Target, a CENP-V/GFA domain-containing protein from Alphaproteobacteria: MTEMRIRQGGCACGQLTFTARGEPKRVGLCHCMTCRKISGSPFSAFVIFAADQVTISGEFRGWSATPAVEDCFCPVCGSQVFDRDCDSEIEIRLGAFDEPNLFTPTYEAWAKRREHWLRTPDLESFAENRSAES

Starting design, a 72-residue minibinder: GVVRVITAHGEAPAENLTPAQRAEVREHARVNIQNIQRRIREAGEDSDRPFHEAALANVRRLAERLGIDPGV

Structure prediction before any mutation:
Amino acid sequence: MTEMRIRQGGCACGQLTFTARGEPKRVGLCHCMTCRKISGSPFSAFVIFAADQVTISGEFRGWSATPAVEDCFCPVCGSQVFDRDCDSEIEIRLGAFDEPNLFTPTYEAWAKRREHWLRTPDLESFAENRSAES
Amino acid sequence: GVVRVITAHGEAPAENLTPAQRAEVREHARVNIQNIQRRIREAGEDSDRPFHEAALANVRRLAERLGIDPGV
């Protein structure tokens, strides 16, 4: 890779923004109930970067269903933009990027909650959490 | 609310940015504003134009709150 790719995005109102440098660690879907309720969509699509690949600025607030993960959103417009954990990773909502078609998911977590009409035949499928222990 | 930044050098509130964090955030703001300006030019009469214009205003206000001059 001779040129680092730069991709940008943010919340709907534009006050919470990010720049992501380089390629992500992984791209996936999650069907768990928390992702459904937070997003108002039957699944969440996300892109995971090392924390040092991402610059974020603006106002944001967090909410945590568990101590391990904080879901961060814009307090002005409500957009879910990124989450973070203590492991030096930042997960960015795929829909928060300023362009479509930048990334292709390769796996899905919590497939036991996947809507029956959604077809994901090429994804590595985990019934619950991705086996990060792997 | 409180404006915060997350950079390669860690998270900090706006009033506690190191010079390295300020430089990173300034460059982020510069590129972001340029991209929004480009999207406004490309939108023409698209229904999305007002959203881009509002986003530009908000990013400029954020830069002001951070004490950052993005140069664009």

All structures, and all judgments of whether a replacement strengthened, weakened or preserved binding, were computed rather than measured.

## Ala8Phe

Binder Ala8, in a loop, rested against target Asp52. After Ala8Phe, the binder showed a predicted loss in affinity relative to the starting design, which remained the template (the best design so far, from which each variant was made). The complex could not be modelled reliably; an aromatic ring may have been too bulky beside the aspartate.

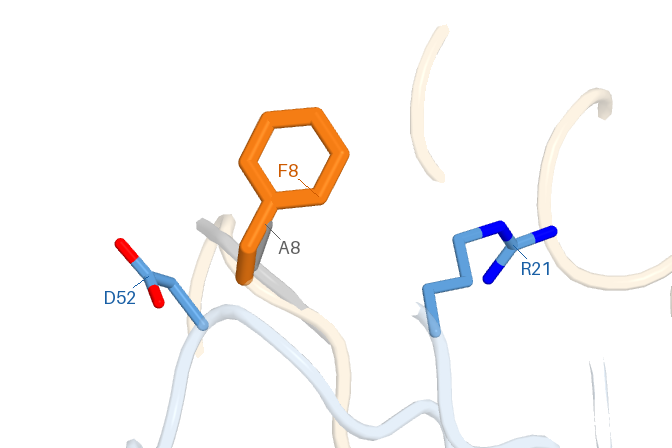
Ala8Phe with target Arg21 and Asp52, showing the old side chain in gray, the new one in orange and target residues in blue. Dashes in these pictures mark polar contacts in a single prediction; some don't hold up in repeat predictions, and the text doesn't count them.

## Glu11Asp+Glu24Lys

Glu11, on the binder's second strand, formed a salt bridge with target Arg84. Glu24, on its first helix, paired with target Arg21 and both touched and hydrogen-bonded to Thr55. With Glu11Asp+Glu24Lys, binding was predicted to be compromised, and no dependable pose emerged. Aspartate has less reach and lysine could repel Arg21, so either replacement might have been responsible.

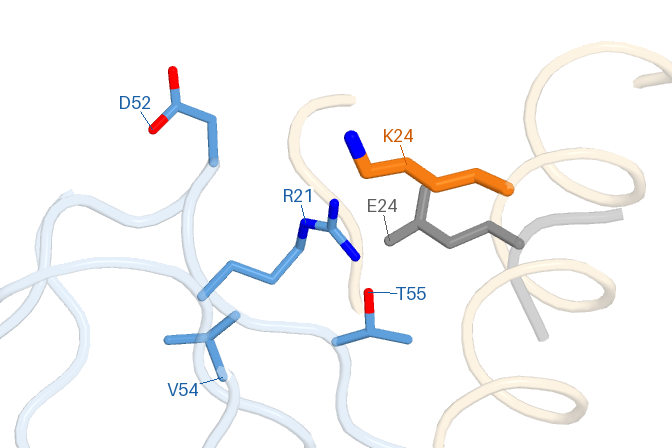
Glu24Lys with target Arg21, Asp52, Val54 and Thr55.

## Ile6Leu

Ile6, on the binder's first strand, shared a backbone hydrogen bond with target Ile56 and packed against Ile56, Phe60 and Phe82. In models, the Ile6Leu variant bound less favorably than the template. Its placement was uncertain, but since leucine is similarly hydrophobic, isoleucine's shape or its preference for strands probably mattered.

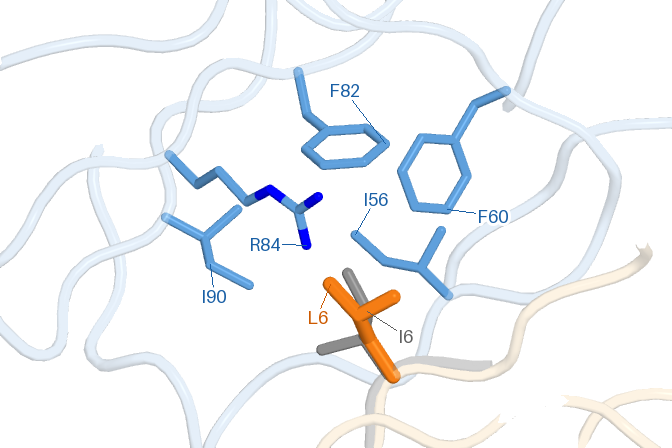
Ile6Leu with target Ile56, Phe60, Phe82, Arg84 and Ile90.

## Glu11Asn+His28Phe

Binder Glu11 paired with target Arg84, while His28, on the binder's first helix, hydrogen-bonded to target Thr17 and Thr19 and lay against both, as well as Phe18 and Thr55. The Glu11Asn+His28Phe variant showed reduced predicted binding and gave no trustworthy structure. It removed both a charge and a ring capable of hydrogen bonding, and their effects could not be separated.

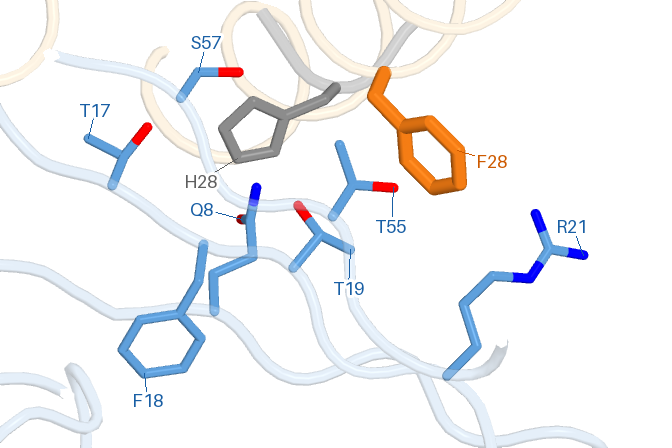
His28Phe with target Thr17, Phe18, Thr19 and Thr55.

## Val3Ser

Val3, in the binder's opening loop, sat against target Gly58. Predicted affinity for Val3Ser declined from that of the template. The new contacts were unresolved, though a small polar serine would plausibly cover the glycine backbone less well than valine.

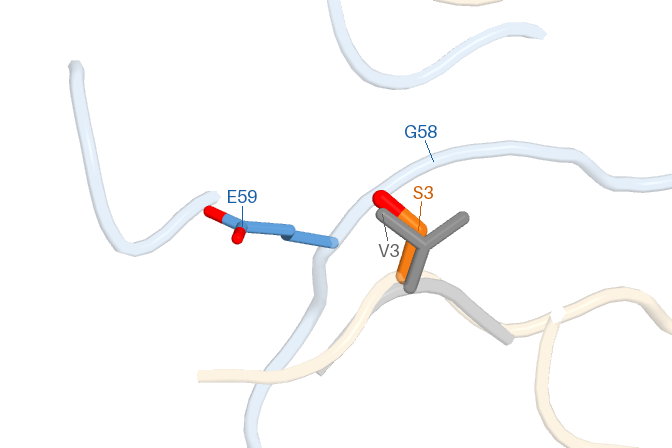
Val3Ser with target Gly58 and Glu59.

## Thr7Tyr

Binder Thr7, in a loop, only grazed target Val54. Compared with the template, the Thr7Tyr variant had its computed binding judged worse. It could not be placed with confidence, and threonine's marginal contact did not explain the loss.

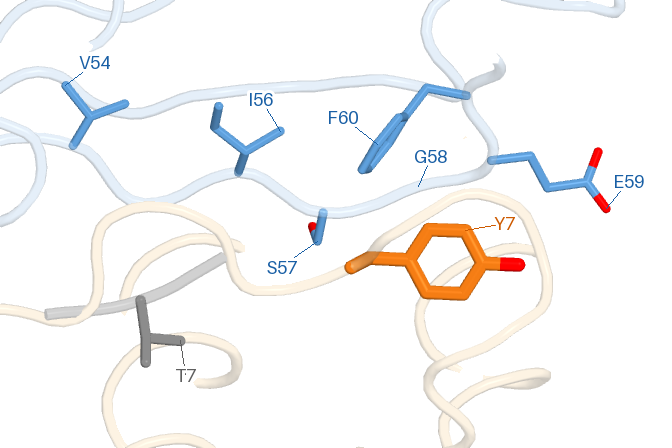
Thr7Tyr laid onto the earlier design's pose, with target Val54, Ile56 and Ser57.

## His28Met

Binder His28 combined hydrogen bonds to target Thr17 and Thr19 with packing across the surrounding strands. After His28Met, predicted affinity was roughly level with the template, which was kept. Methionine made neither hydrogen bond but still lay against target Phe18, Thr19 and Thr55, suggesting that a flexible nonpolar side chain could make up for the polar contacts.

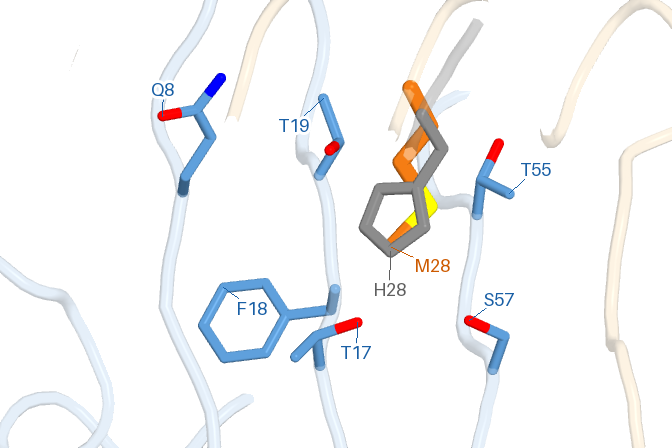
His28Met with target Thr17, Phe18, Thr19 and Thr55.

## His28Glu+Asn35His

On the binder's first helix, His28 covered the patch around target Thr19, and Asn35 hydrogen-bonded to target Gln8. With His28Glu+Asn35His, binding was expected to suffer. No convincing bound arrangement was found. Partly burying a carboxylate could have been costly, as could disturbing the bond to Gln8.

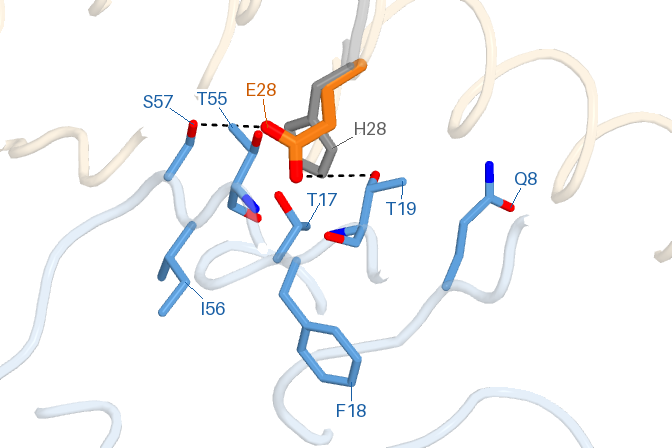
His28Glu with target Gln8, Thr17, Phe18, Thr19 and Thr55.

## Ala55Arg

Ala55, on the binder's second helix, scarcely reached target Cys13 and Gly14. In the modelled complex, the Ala55Arg variant bound far more favorably than the template and took its place. Arginine lay against target Gly14 and formed a salt bridge with Asp98. Binder His28 also gained a hydrogen bond to target Ser57, while binder Asn35 gained one to Asp98 and packed against Gln8. The long cationic side chain probably bridged a gap that alanine had left open.

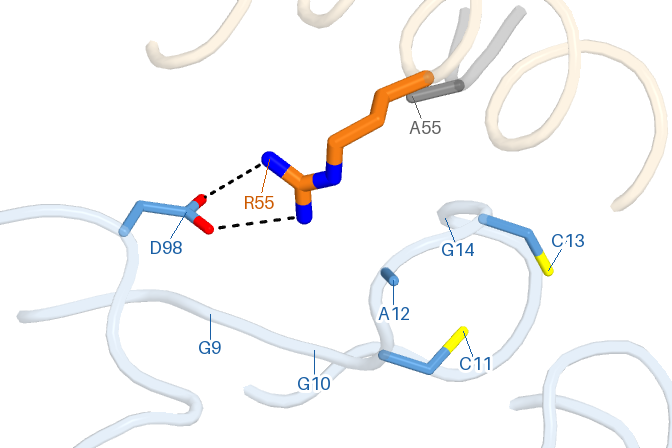
Ala55Arg with target Cys11, Ala12, Cys13, Gly14 and Asp98.

## Arg4Glu

Arg4, on the binder's first strand, paired backbone to backbone with target Gly58, leaned on Phe60 and hydrogen-bonded to that residue's backbone. It also sat near the like charge of target Arg84. The Arg4Glu variant showed greatly reduced predicted binding, with no reliable pose. Arginine's contacts with Phe60 probably outweighed any repulsion from Arg84.

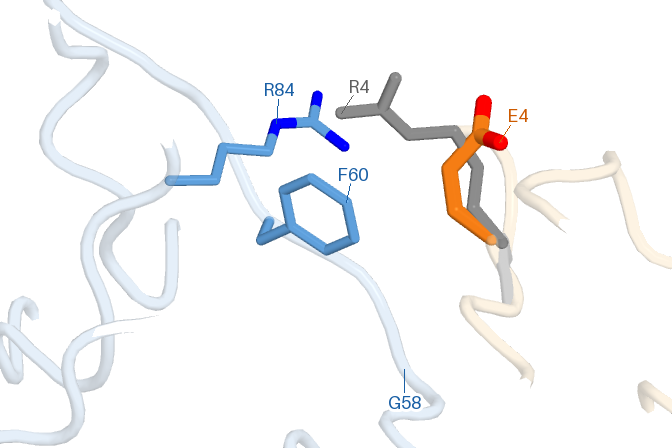
Arg4Glu with target Gly58, Phe60 and Arg84.

## Asn35Glu

In the template, binder Asn35 touched target Gln8 and hydrogen-bonded to both Gln8 and Asp98. For Asn35Glu, the affinity prediction was a decline. Glutamate still touched Gln8 but made neither bond, and binder His28 lost its bond to target Ser57. The carboxylate likely fitted poorly because it could not donate hydrogen bonds and lay close to the negative charge of target Glu99.

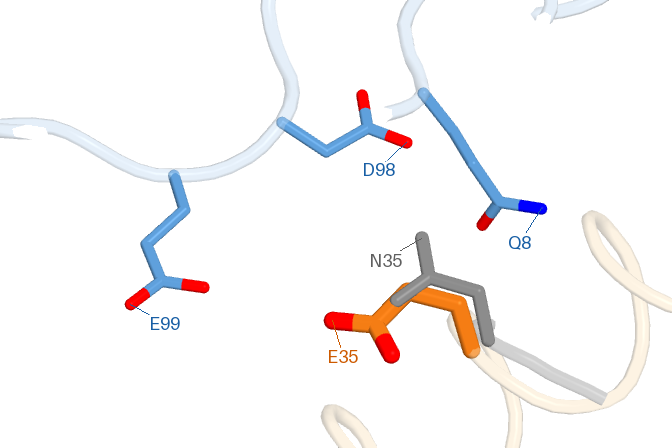
Asn35Glu with target Gln8, Asp98 and Glu99.

## Ile6Tyr

Binder Ile6 occupied the hydrophobic patch formed by target Ile56, Phe60 and Phe82. Set against the template, the Ile6Tyr variant was judged far worse in predicted binding. Tyrosine kept the backbone bond and packing with Ile56 but exchanged both phenylalanines for target Ala51 and Ile90, and binder Val5 lost contact with target Ser57. As with leucine, the likely problem was shape.

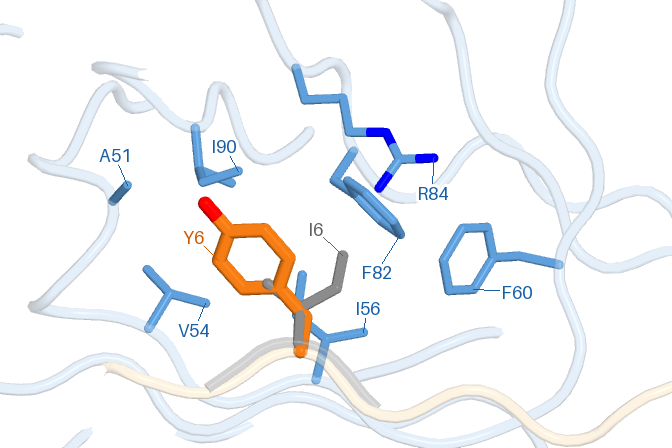
Ile6Tyr with target Ala51, Ile56, Phe60, Phe82 and Ile90.

## Val3Ile+Asn35Tyr

Binder Val3 touched target Gly58, and binder Asn35 linked target Gln8 and Asp98. After Val3Ile+Asn35Tyr, computed affinity fell below that of the template. Isoleucine kept the Gly58 contact. Tyrosine spread over target Gln8, Asp98 and Glu99 and hydrogen-bonded to the Asp98 backbone, but not to Gln8. Binder Val31 lost contact with Gln8, and binder Asn32 moved from target Thr17 to Gln8. The ring may have nudged the helix, although neither replacement was tested alone.

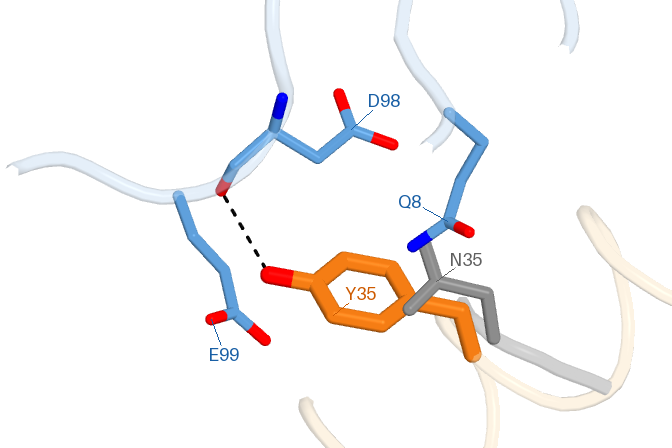
Asn35Tyr with target Gln8, Asp98 and Glu99.

## Arg39Leu

Arg39, on the template's first helix, lay against target Asp98 and Glu99 and formed a salt bridge with the latter. With Arg39Leu, binding was predicted to improve, and this variant became the template. Leucine packed against Asp98 while binder Arg38 took over the bridge to Glu99. Binder Asn32 left target Thr17 to touch Gln8 and hydrogen-bond to Thr19, and binder Val31 lost its Gln8 contact. With binder Arg38 and Arg55 serving the two acids, a charge at position 39 was probably redundant.

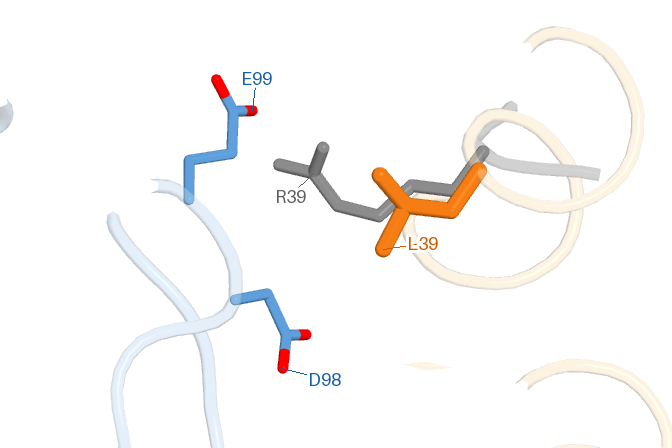
Arg39Leu with target Asp98 and Glu99.

## Ile36Leu+Arg38Lys

On the same binder helix, Ile36 had no persistent target contact and Arg38 paired with target Glu99. In models, the Ile36Leu+Arg38Lys variant bound more favorably than the template, and both replacements were carried forward. Lysine kept the salt bridge, and Leu36 just brushed target Asp98. Binder Arg55 added a hydrogen bond to the target Cys11 backbone and contact with Ala12, while binder Leu39 shifted from Asp98 to Glu99. Binder Asn35 lost its bond to Asp98, and binder Val5 its contact with target Ser57. The helices may have settled better, but neither replacement could be credited separately.

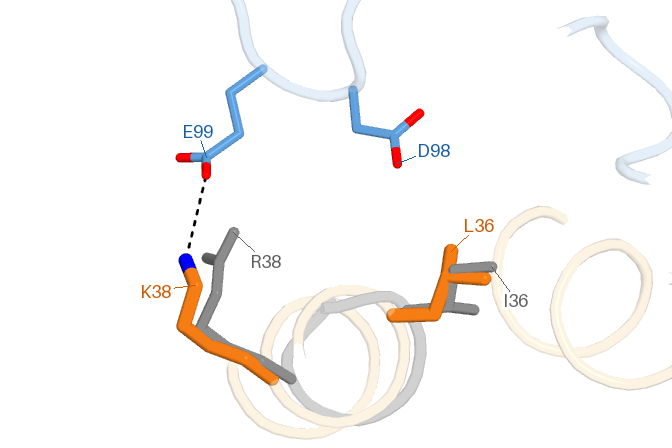
Ile36Leu+Arg38Lys with target Asp98 and Glu99.

## Leu62Asn

Leu62, on the binder's second helix, covered target Ser57 and Gly58. The Leu62Asn variant showed essentially unchanged predicted binding and was not adopted. Asparagine instead hydrogen-bonded to the side chain and backbone of target Gln15. Among other shifts, binder Asn35 regained its bond to target Asp98 and binder His28 lost its bond to Ser57. The gains and losses apparently balanced.

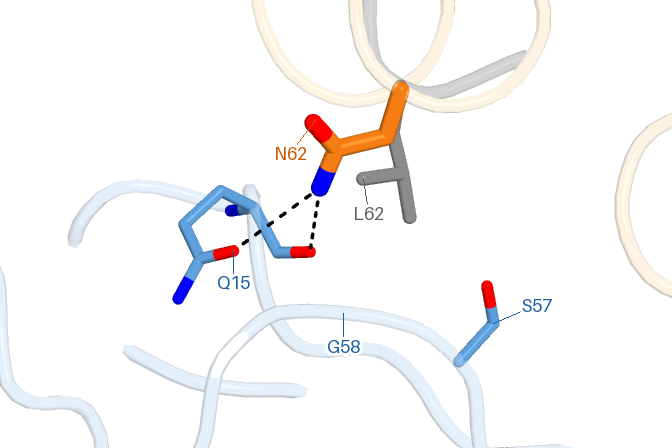
Leu62Asn with target Gln15, Ser57 and Gly58.

## His28Asn

In this template, binder His28 hydrogen-bonded to target Thr17, Thr19 and Ser57 and retained its original packing. Predicted affinity for His28Asn showed no real departure from the template, so histidine stayed. Asparagine kept all three bonds, added one to the Thr19 backbone and still touched target Phe18, Thr19 and Thr55, while binder Asn32 lost its bond to Thr19. The amide seemed an adequate stand-in for histidine's ring nitrogens.

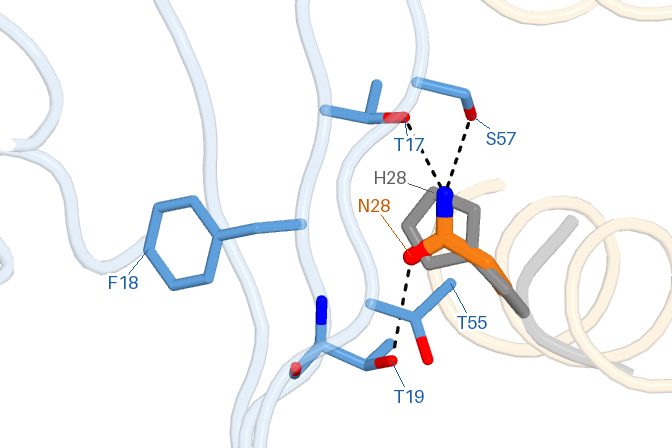
His28Asn with target Thr17, Phe18, Thr19, Thr55 and Ser57.

## What the predictions favored

The best design carried Ile36Leu+Arg38Lys+Arg39Leu+Ala55Arg and was predicted to bind far better than the start.

Final sequence: GVVRVITAHGEAPAENLTPAQRAEVREHARVNIQNLQKLIREAGEDSDRPFHEARLANVRRLAERLGIDPGV

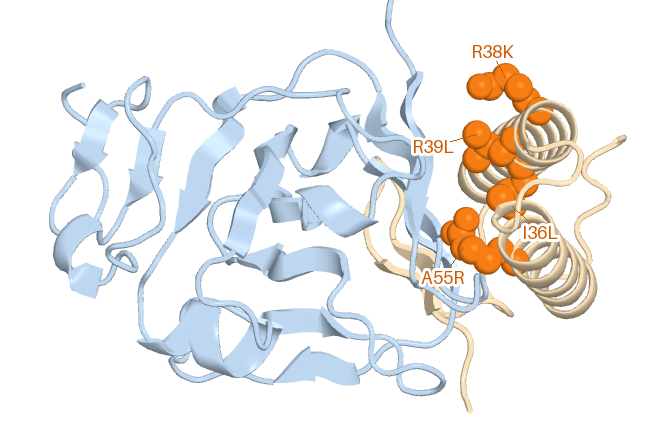
The final complex, with the target in pale blue, the binder in pale orange and side chains that differ from the start as orange spheres.

The predictions favored a positive partner for each of target Asp98 and Glu99. Binder Arg55, which gave the largest gain, served Asp98 and also reached the target loop from Cys11 to Gly14. Binder Lys38 served Glu99, with leucine preferred over arginine next door at position 39. The neutral amide of binder Asn35 suited target Gln8 better than an acid did.

Along target Ile56 to Phe60, the models favored backbone pairing supported by binder Arg4 and the beta-branched, hydrophobic Ile6, flanked by Val3, Thr7 and a small Ala8. Binder position 28 accepted histidine, asparagine or methionine, all packed against target Phe18, Thr19 and Thr55, and position 62 accepted leucine or asparagine.

On the binder, the predictions argued against acids at 4 or 35, leucine or tyrosine at 6, serine at 3, and large aromatics at 7 or 8. They also supported keeping Glu11 and Glu24 opposite target Arg84 and Arg21, although that evidence came only from paired replacements.